The target was a DUF3846 domain-containing protein from Eubacteriales: MKVLIVEPGKYPREADIEHTLEAEQAVVGGTIEAVYPWRDSACIVCNDNGIAENLPLNRMLSDYDIIHGTFFVCGLISNDFTDLTPQQMKHYEEMYHDPQLFFLLGKTLCVEHTTPEEYARVMTPPPNTKESYER

The starting binder was a nanobody (VHH), numbered sequentially rather than by an antibody scheme: EVQLVESGGGLVKPGGSLRLSCAASGFILGFVGMAWFRQAPGKEREFVSKIRANGIINYADSVKGRFTISRDNAKNSLYLQMNSLRAEDTAVYYCARLSRGDDEENAIWGQGTLVTVSS

Backbone model:
């Protein structure tokens, strides 16, 4: 099954995964939830327990929702998951291309588009020193 | 293209049983939050039961022990088994697909099925 895998801090990647619950759960690292944010015949598959598992914030889904942890985009046919078309693959890769940083300014949640290199620099804590506790 | 179609409502005597069904199309029912609500004449719509994507189930106190929510992913369908029915259970019953976080405001609703409990 041809999907777009979106990991925190990374550019999206095309993948071919088995169409089994086990393979789909392995991608998201737990039990799955499907999200239907578009009128297109595609959906997001993510970890249904991402907040409780303290998974990192990945991408903004909407003004009121953020996906936690790794997710994938796949196609929909009837009542099942299916391949993304080449056009859908390009569309959703463009939509989620930039990794996102989430941070607080006071009590306000802010979102910034970034690169994997900058994400890794910001999100990697310094070696275990007093400086790592001042953030 | 997203549809929820309820069925199985009808007239039943107090102490009787009914099984409601909700056929879903345009999405995979087994991976989202699904719920039953009801609205009696002249009353606000009230929560009956929900099942989360991970299978966690909740009931309203008024139906706990009498009603059972379930789903069949192969049929893409949601069910409500209603036992020991009472006159106060008379309402239009609605199937709903909840938003993420069990949000009712952005839920998708079916048209409803009437349940009448009367002598």
């Amino acid at each position: 099954m041809k999907v777009l895998i979106v990991e925190p801090g990374k550019y999206p990647r095309e993948a071919d995964i088995e169409h089994t619950l086990e393979a789909e759960q392995a991608v998201v690292g737990g039990t799955i939830e499907a999200v239907y944010p578009w009128r297109d015949s595609a959906c997001i598959v993510c970890n249904d327990n991402g907040i409780a598992e303290n998974l990192p914030l990945n991408r903004m889904l909407s003004d009121y929702d953020i996906i936690h942890g790794t997710f994938f985009v796949c196609g929909l046919i009837s009542n099942d998951f299916t391949d993304l078309t080449p056009q859908q693959m390009k569309h959703y890769e463009e939509m989620y291309h930039d990794p996102q940083l989430f941070f607080l300014l006071g009590k306000t949640l802010c979102v910034e588009h970034t690169t994997p290199e900058e994400y890794a620099r910001v999100m990697t804590p310094p070696p275990n020193t007093k400086e790592s506790y001042e953030r | 293209e997203v549809q929820l179609v309820e069925s199985g409502g009808g007239l039943v005597k107090p102490g009787g049983s009914l099984r409601l069904s909700c056929a879903a199309s345009g999405f995979i029912l087994g991976f989202v939050g699904m719920a039953w609500f009801r609205q009696a004449p002249g009353k606000e719509r009230e929560f009956v039961s929900k099942i989360r994507a991970n299978g966690i189930i909740n009931y309203a106190d008024s139906v706990k022990g009498r009603f059972t929510i379930s789903r069949d992913n192969a049929k893409n369908s949601l069910y409500l088994q209603m036992n020991s029915l009472r006159a106060e259970d008379t309402a239009v019953y609605y199937c709903a697909r909840l938003s993420r976080g069990d949000d009712e405001e952005n839920a998708i609703w079916g048209q409803g099925t009437l349940v009448t409990v009367s002598s």

The site centred on the target strand I32 to V35 and nearby loops. In CDR1, binder F31 paired backbones with target A34 and lay against target L21, I32, E33 and F81, while binder F27, I28 and V32 gathered around target Y36. CDR2 reached target D48, and R100 in CDR3 formed salt bridges with target E33 and D65. All structures and outcomes here were computed, not measured, and real binding may differ.

## Round 1: G26->S + N54->H + R100->N

Judged against the starting design, G26->S + N54->H + R100->N was predicted to confer greatly diminished binding. No reliable pose emerged. Binder N54 had hydrogen bonded to target D48, and a neutral N100 could not replace the salt bridges, but no single substitution could be blamed.

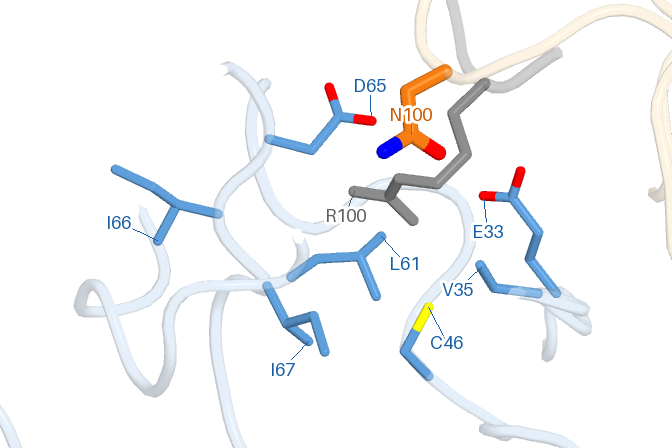
R100->N near target E33, V35 and D65, with the old side chain gray, the new one orange and target residues blue. The close-ups each come from a single predicted structure, whose polar contacts are dashed; only those that persist from model to model count as bonds in the text.

## Round 2: I28->R + F31->M + R100->T

Once I28->R + F31->M + R100->T was in the sequence, expected affinity was far lower. The binder could not be placed with confidence. I28 and F31 had both covered target F81, so disturbing that hydrophobic patch along with the salt bridges probably removed too much support.

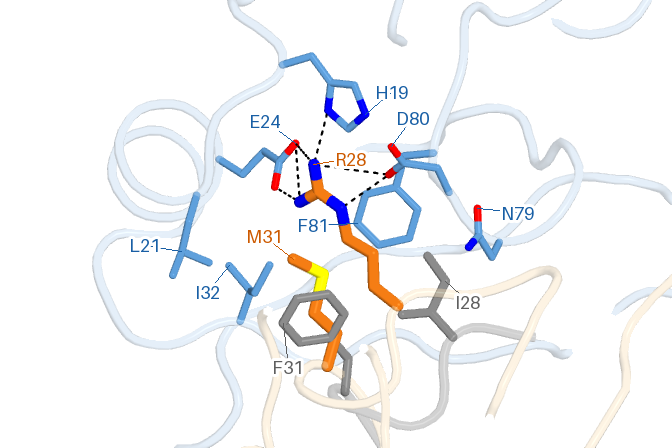
I28->R + F31->M near target L21, I32 and F81.

## Round 3: R97->Q

The R97->Q variant, set against the starting design, was modelled as a weaker binder. Both side chains only grazed target Y36. Elsewhere, binder I28 gained target L76 and binder F31 lost target E33, which did not clearly explain the decline.

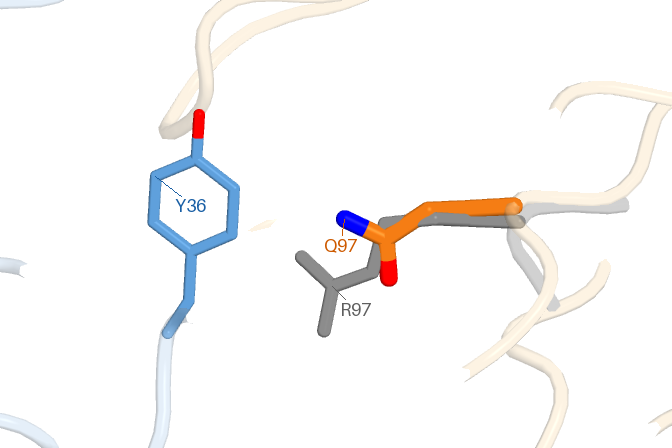
R97->Q beside target Y36.

## Round 4: R100->Y

The R100->Y mutant was expected to bind more avidly than the start, and became the working design. Tyrosine gave up the salt bridges, kept contact with target V35 and D65, reached target C46, I51, L61 and I67, and hydrogen bonded to the target H68 backbone. Binder R52 also engaged target D48 and N49. Filling this largely hydrophobic pocket apparently outweighed pairing charges.

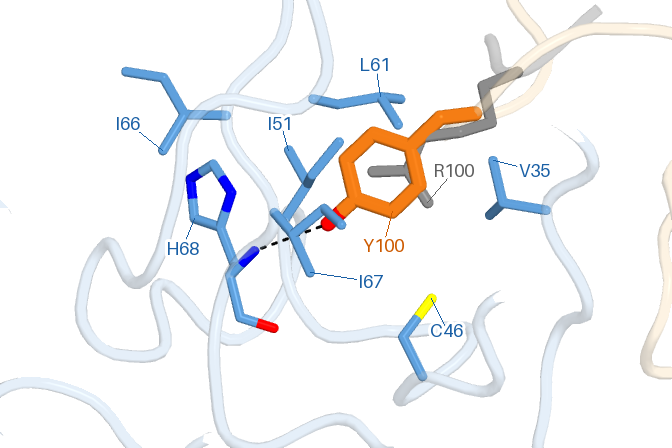
R100->Y among target V35, C46, I51, L61, I67 and H68.

## Round 5: N54->T

With N54->T, the predicted result was a looser binder than the working design. Threonine rested against target T31 and D48 but lost asparagine's hydrogen bond to that aspartate. Its branched side chain may have held the hydroxyl at an unsuitable angle.

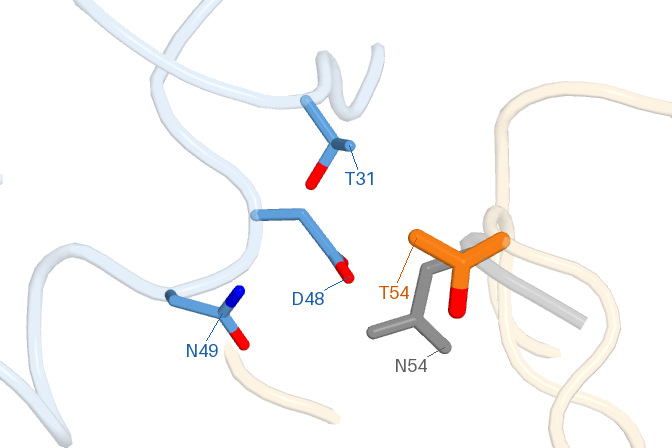
N54->T near target T31, D48 and N49.

## Round 6: E105->R

Judged against the working design, E105->R conferred essentially no change in computed binding, and was not kept. Glutamate had no lasting target contact, whereas arginine lay against target Y64, apparently to little benefit.

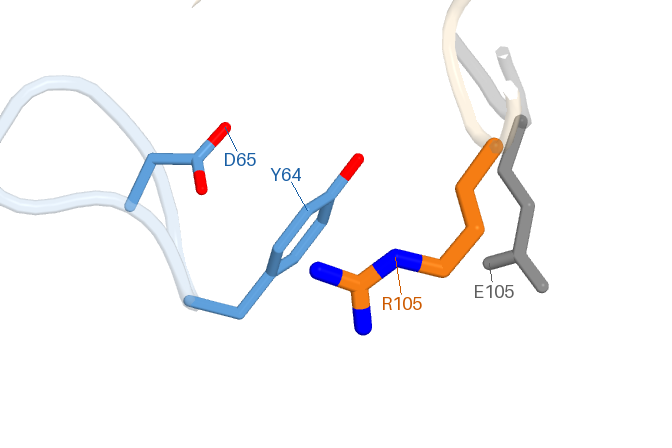
E105->R near target Y64 and D65.

## Round 7: V32->T

Once V32->T was in place, predicted affinity was higher, and the substitution was carried forward. Valine had only brushed target A34 and Y36 in the working design. Threonine packed against target Y36 and hydrogen bonded to it, suggesting that a hydroxyl on a similarly sized side chain suited this spot.

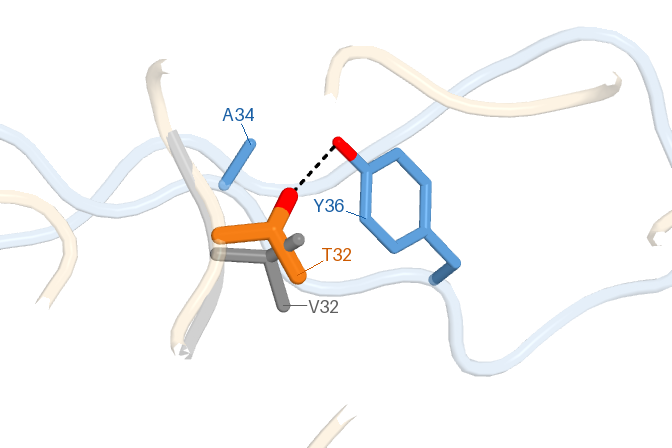
V32->T beside target A34 and Y36.

## Round 8: N54->S + S99->G + E105->R

The N54->S + S99->G + E105->R variant was modelled as a stronger binder than the working design and replaced it. Binder S54 shed asparagine's packing but preserved hydrogen bonding to target D48. Position 99 still hardly touched target E33, and R105 again met target Y64. E105->R alone had been neutral earlier, but the credit here could not be assigned.

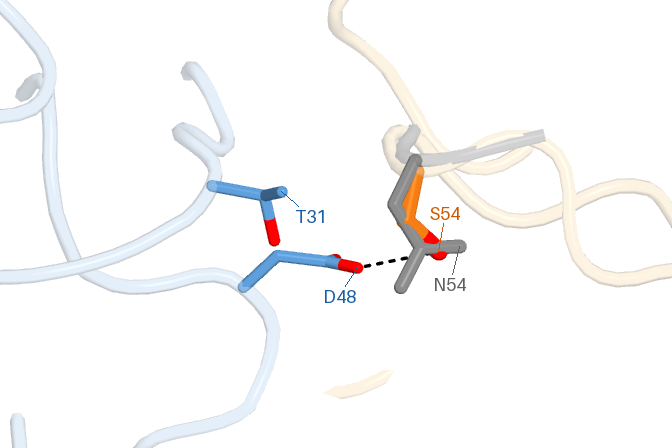
N54->S beside target T31 and D48.

## Round 9: I28->P + D102->G

The I28->P + D102->G mutant was expected to bind more avidly, and became the working design. Proline, lacking a backbone NH, lost the hydrogen bond to target Y36 and contact with target L76 and D80, but nestled against target Y36, N79 and F81. Binder position 102 stayed marginal. New hydrogen bonds joined binder G26, Y100 and D103 to target N79, H68 and Y64, respectively. A stiffer CDR1 or less negative charge near target E33 might have helped, though neither substitution was tested alone.

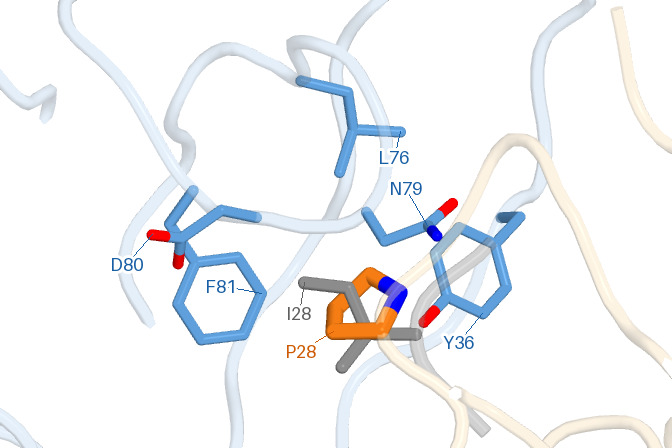
I28->P among target Y36, N79 and F81.

## Round 10: N106->Y

With N106->Y, the predicted result was a much looser binder than the working design. Tyrosine retained a hydrogen bond to target Y64 and added packing there, while binder Y100 lost a hydrogen bond to target H68. These modest changes did not account for so large a drop.

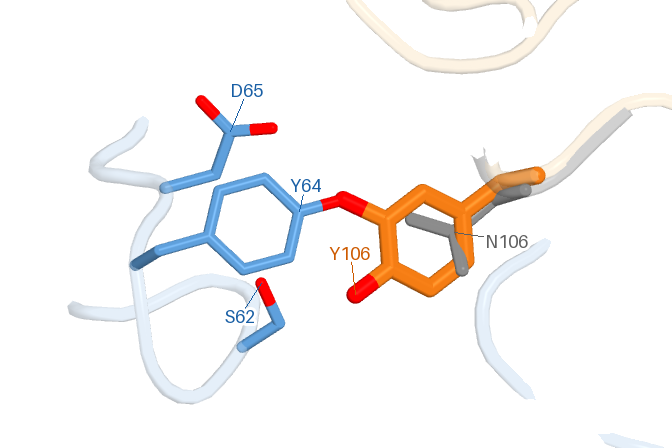
N106->Y near target S62, Y64 and D65.

## Round 11: F27->L + R97->L + N106->I

Judged against the working design, F27->L + R97->L + N106->I conferred diminished binding in the prediction. Binder L27 still met target Y36, but L97 largely withdrew from it. Binder positions 106 and 103 both lost hydrogen bonds to target Y64. New salt bridges, from binder R52 and R105 to target E33 and D65 respectively, apparently did not compensate.

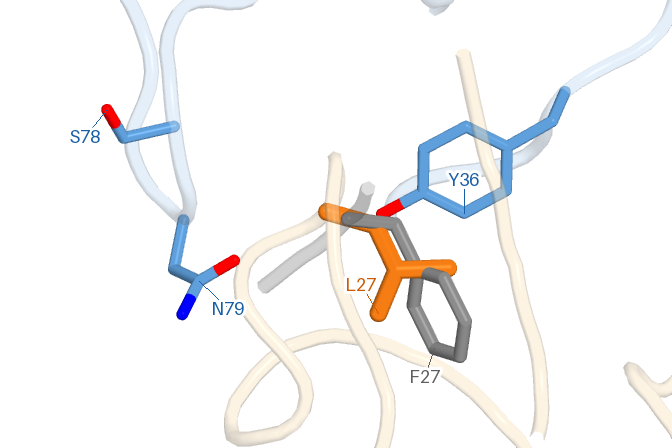
F27->L near target Y36, S78 and N79.

## Round 12: G26->L + P28->E + A53->L

Once G26->L + P28->E + A53->L was introduced, expected affinity was far lower. No dependable pose was found. Binder G26 and A53 had sat against target N79 and E33, where leucines may have been too bulky, and glutamate would have put a charge beside target Y36 and F81. These possibilities were not separated.

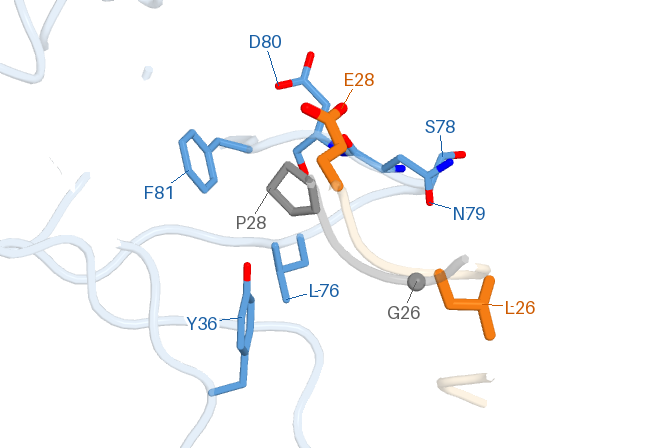
P28->E + G26->L, laid onto the earlier design's pose, near target Y36, N79 and F81.

## Round 13: R52->T + Y100->L

The R52->T + Y100->L variant, set against the working design, was modelled as a far weaker binder. Threonine lost arginine's salt bridge to target D48 and hydrogen bonds to target D48 and N49. Leucine retained target V35, L61 and D65 but missed target C46, I51, I67 and H68. Either loss could have driven the result.

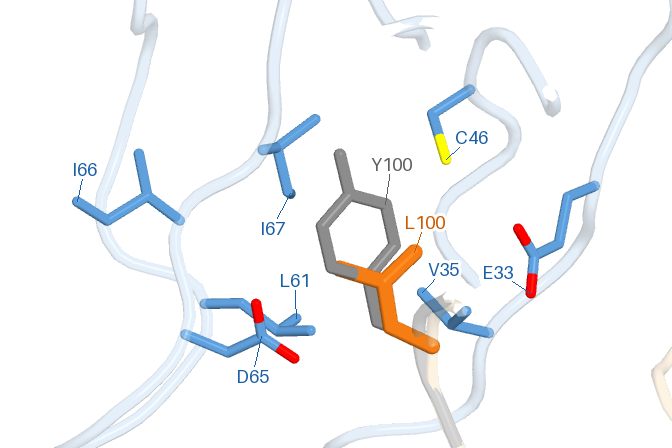
Y100->L near target V35, L61, D65 and I67.

## Round 14: F31->Y + R52->H + G99->D

The F31->Y + R52->H + G99->D mutant was expected to bind much less avidly than the working design. Binder Y31 kept its backbone pairing with target A34 but lost target L21, H52 let go of target D48 and N49, and D99 brought a like charge close to target D65. Each was a plausible contributor.

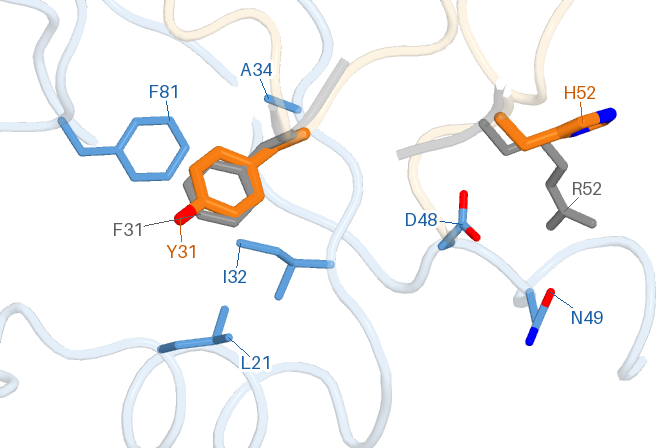
F31->Y + R52->H near target L21, A34, D48 and N49.

## Round 15: Y100->R

With the reversion Y100->R, the predicted result was a far looser binder than the working design. Arginine recovered a salt bridge to target D65 and bonded to the target I66 backbone, but abandoned much of the pocket and target H68. Binder T32 and R52 also lost hydrogen bonds. As in round 4, charge seemed a poor exchange for aromatic packing.

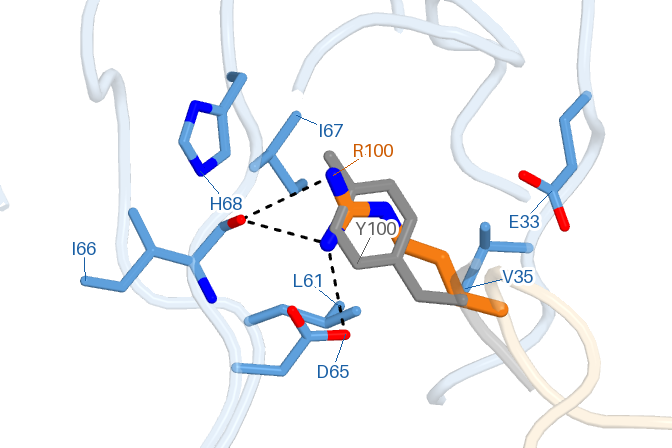
Y100->R near target V35, D65, I66 and H68.

## Round 16: Y100->P

Judged against the working design, Y100->P conferred greatly diminished computed binding. Proline reached only target V35 and I67, and the binder shifted, loosening CDR1's contacts with target Y36 and N79. The small ring probably could not fill the pocket and may have distorted CDR3.

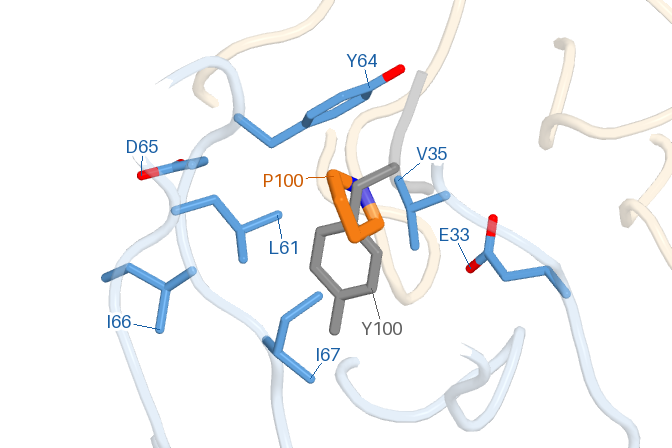
Y100->P near target V35, L61 and I67.

## The final design

The working design from round 9 was the best overall, with a confidently modelled interface and far better predicted binding than the start. It carried I28->P + V32->T + N54->S + S99->G + R100->Y + D102->G + E105->R.

Final sequence: EVQLVESGGGLVKPGGSLRLSCAASGFPLGFTGMAWFRQAPGKEREFVSKIRASGIINYADSVKGRFTISRDNAKNSLYLQMNSLRAEDTAVYYCARLGYGGDERNAIWGQGTLVTVSS

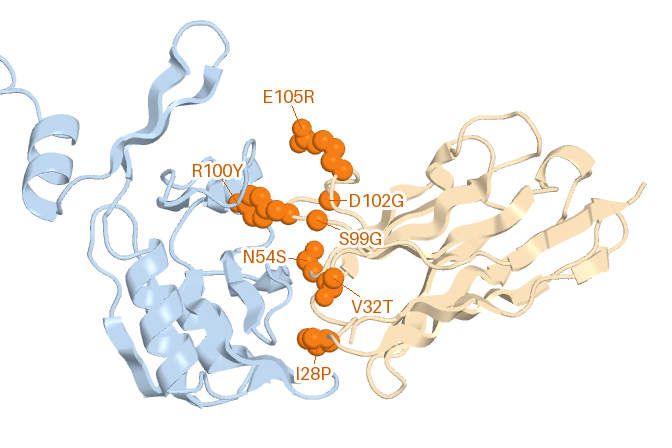
The whole final complex, with the target pale blue, the binder pale orange and side chains that differ from the start as orange spheres.

## What the target wanted

The predictions most clearly favored tyrosine at binder position 100, filling the hydrophobic pocket and hydrogen bonding to target H68. In CDR1 they favored a small hydroxyl side chain at 32 for target Y36, alongside nonpolar F27, P28 and F31 across the target surface around Y36 and F81. In CDR2 they favored a long cationic R52 and a hydrogen-bonding serine or asparagine at 54, both facing target D48. The evidence for binder positions 27, 28, 31 and 52 came only from combined substitutions.

The predictions disfavored arginine or proline at binder position 100, threonine at 54, glutamine in place of R97, and tyrosine in place of N106, which bonded to target Y64. Less certainly, they argued against charge at 28, an acid at 99, and bulk at 26 or 53.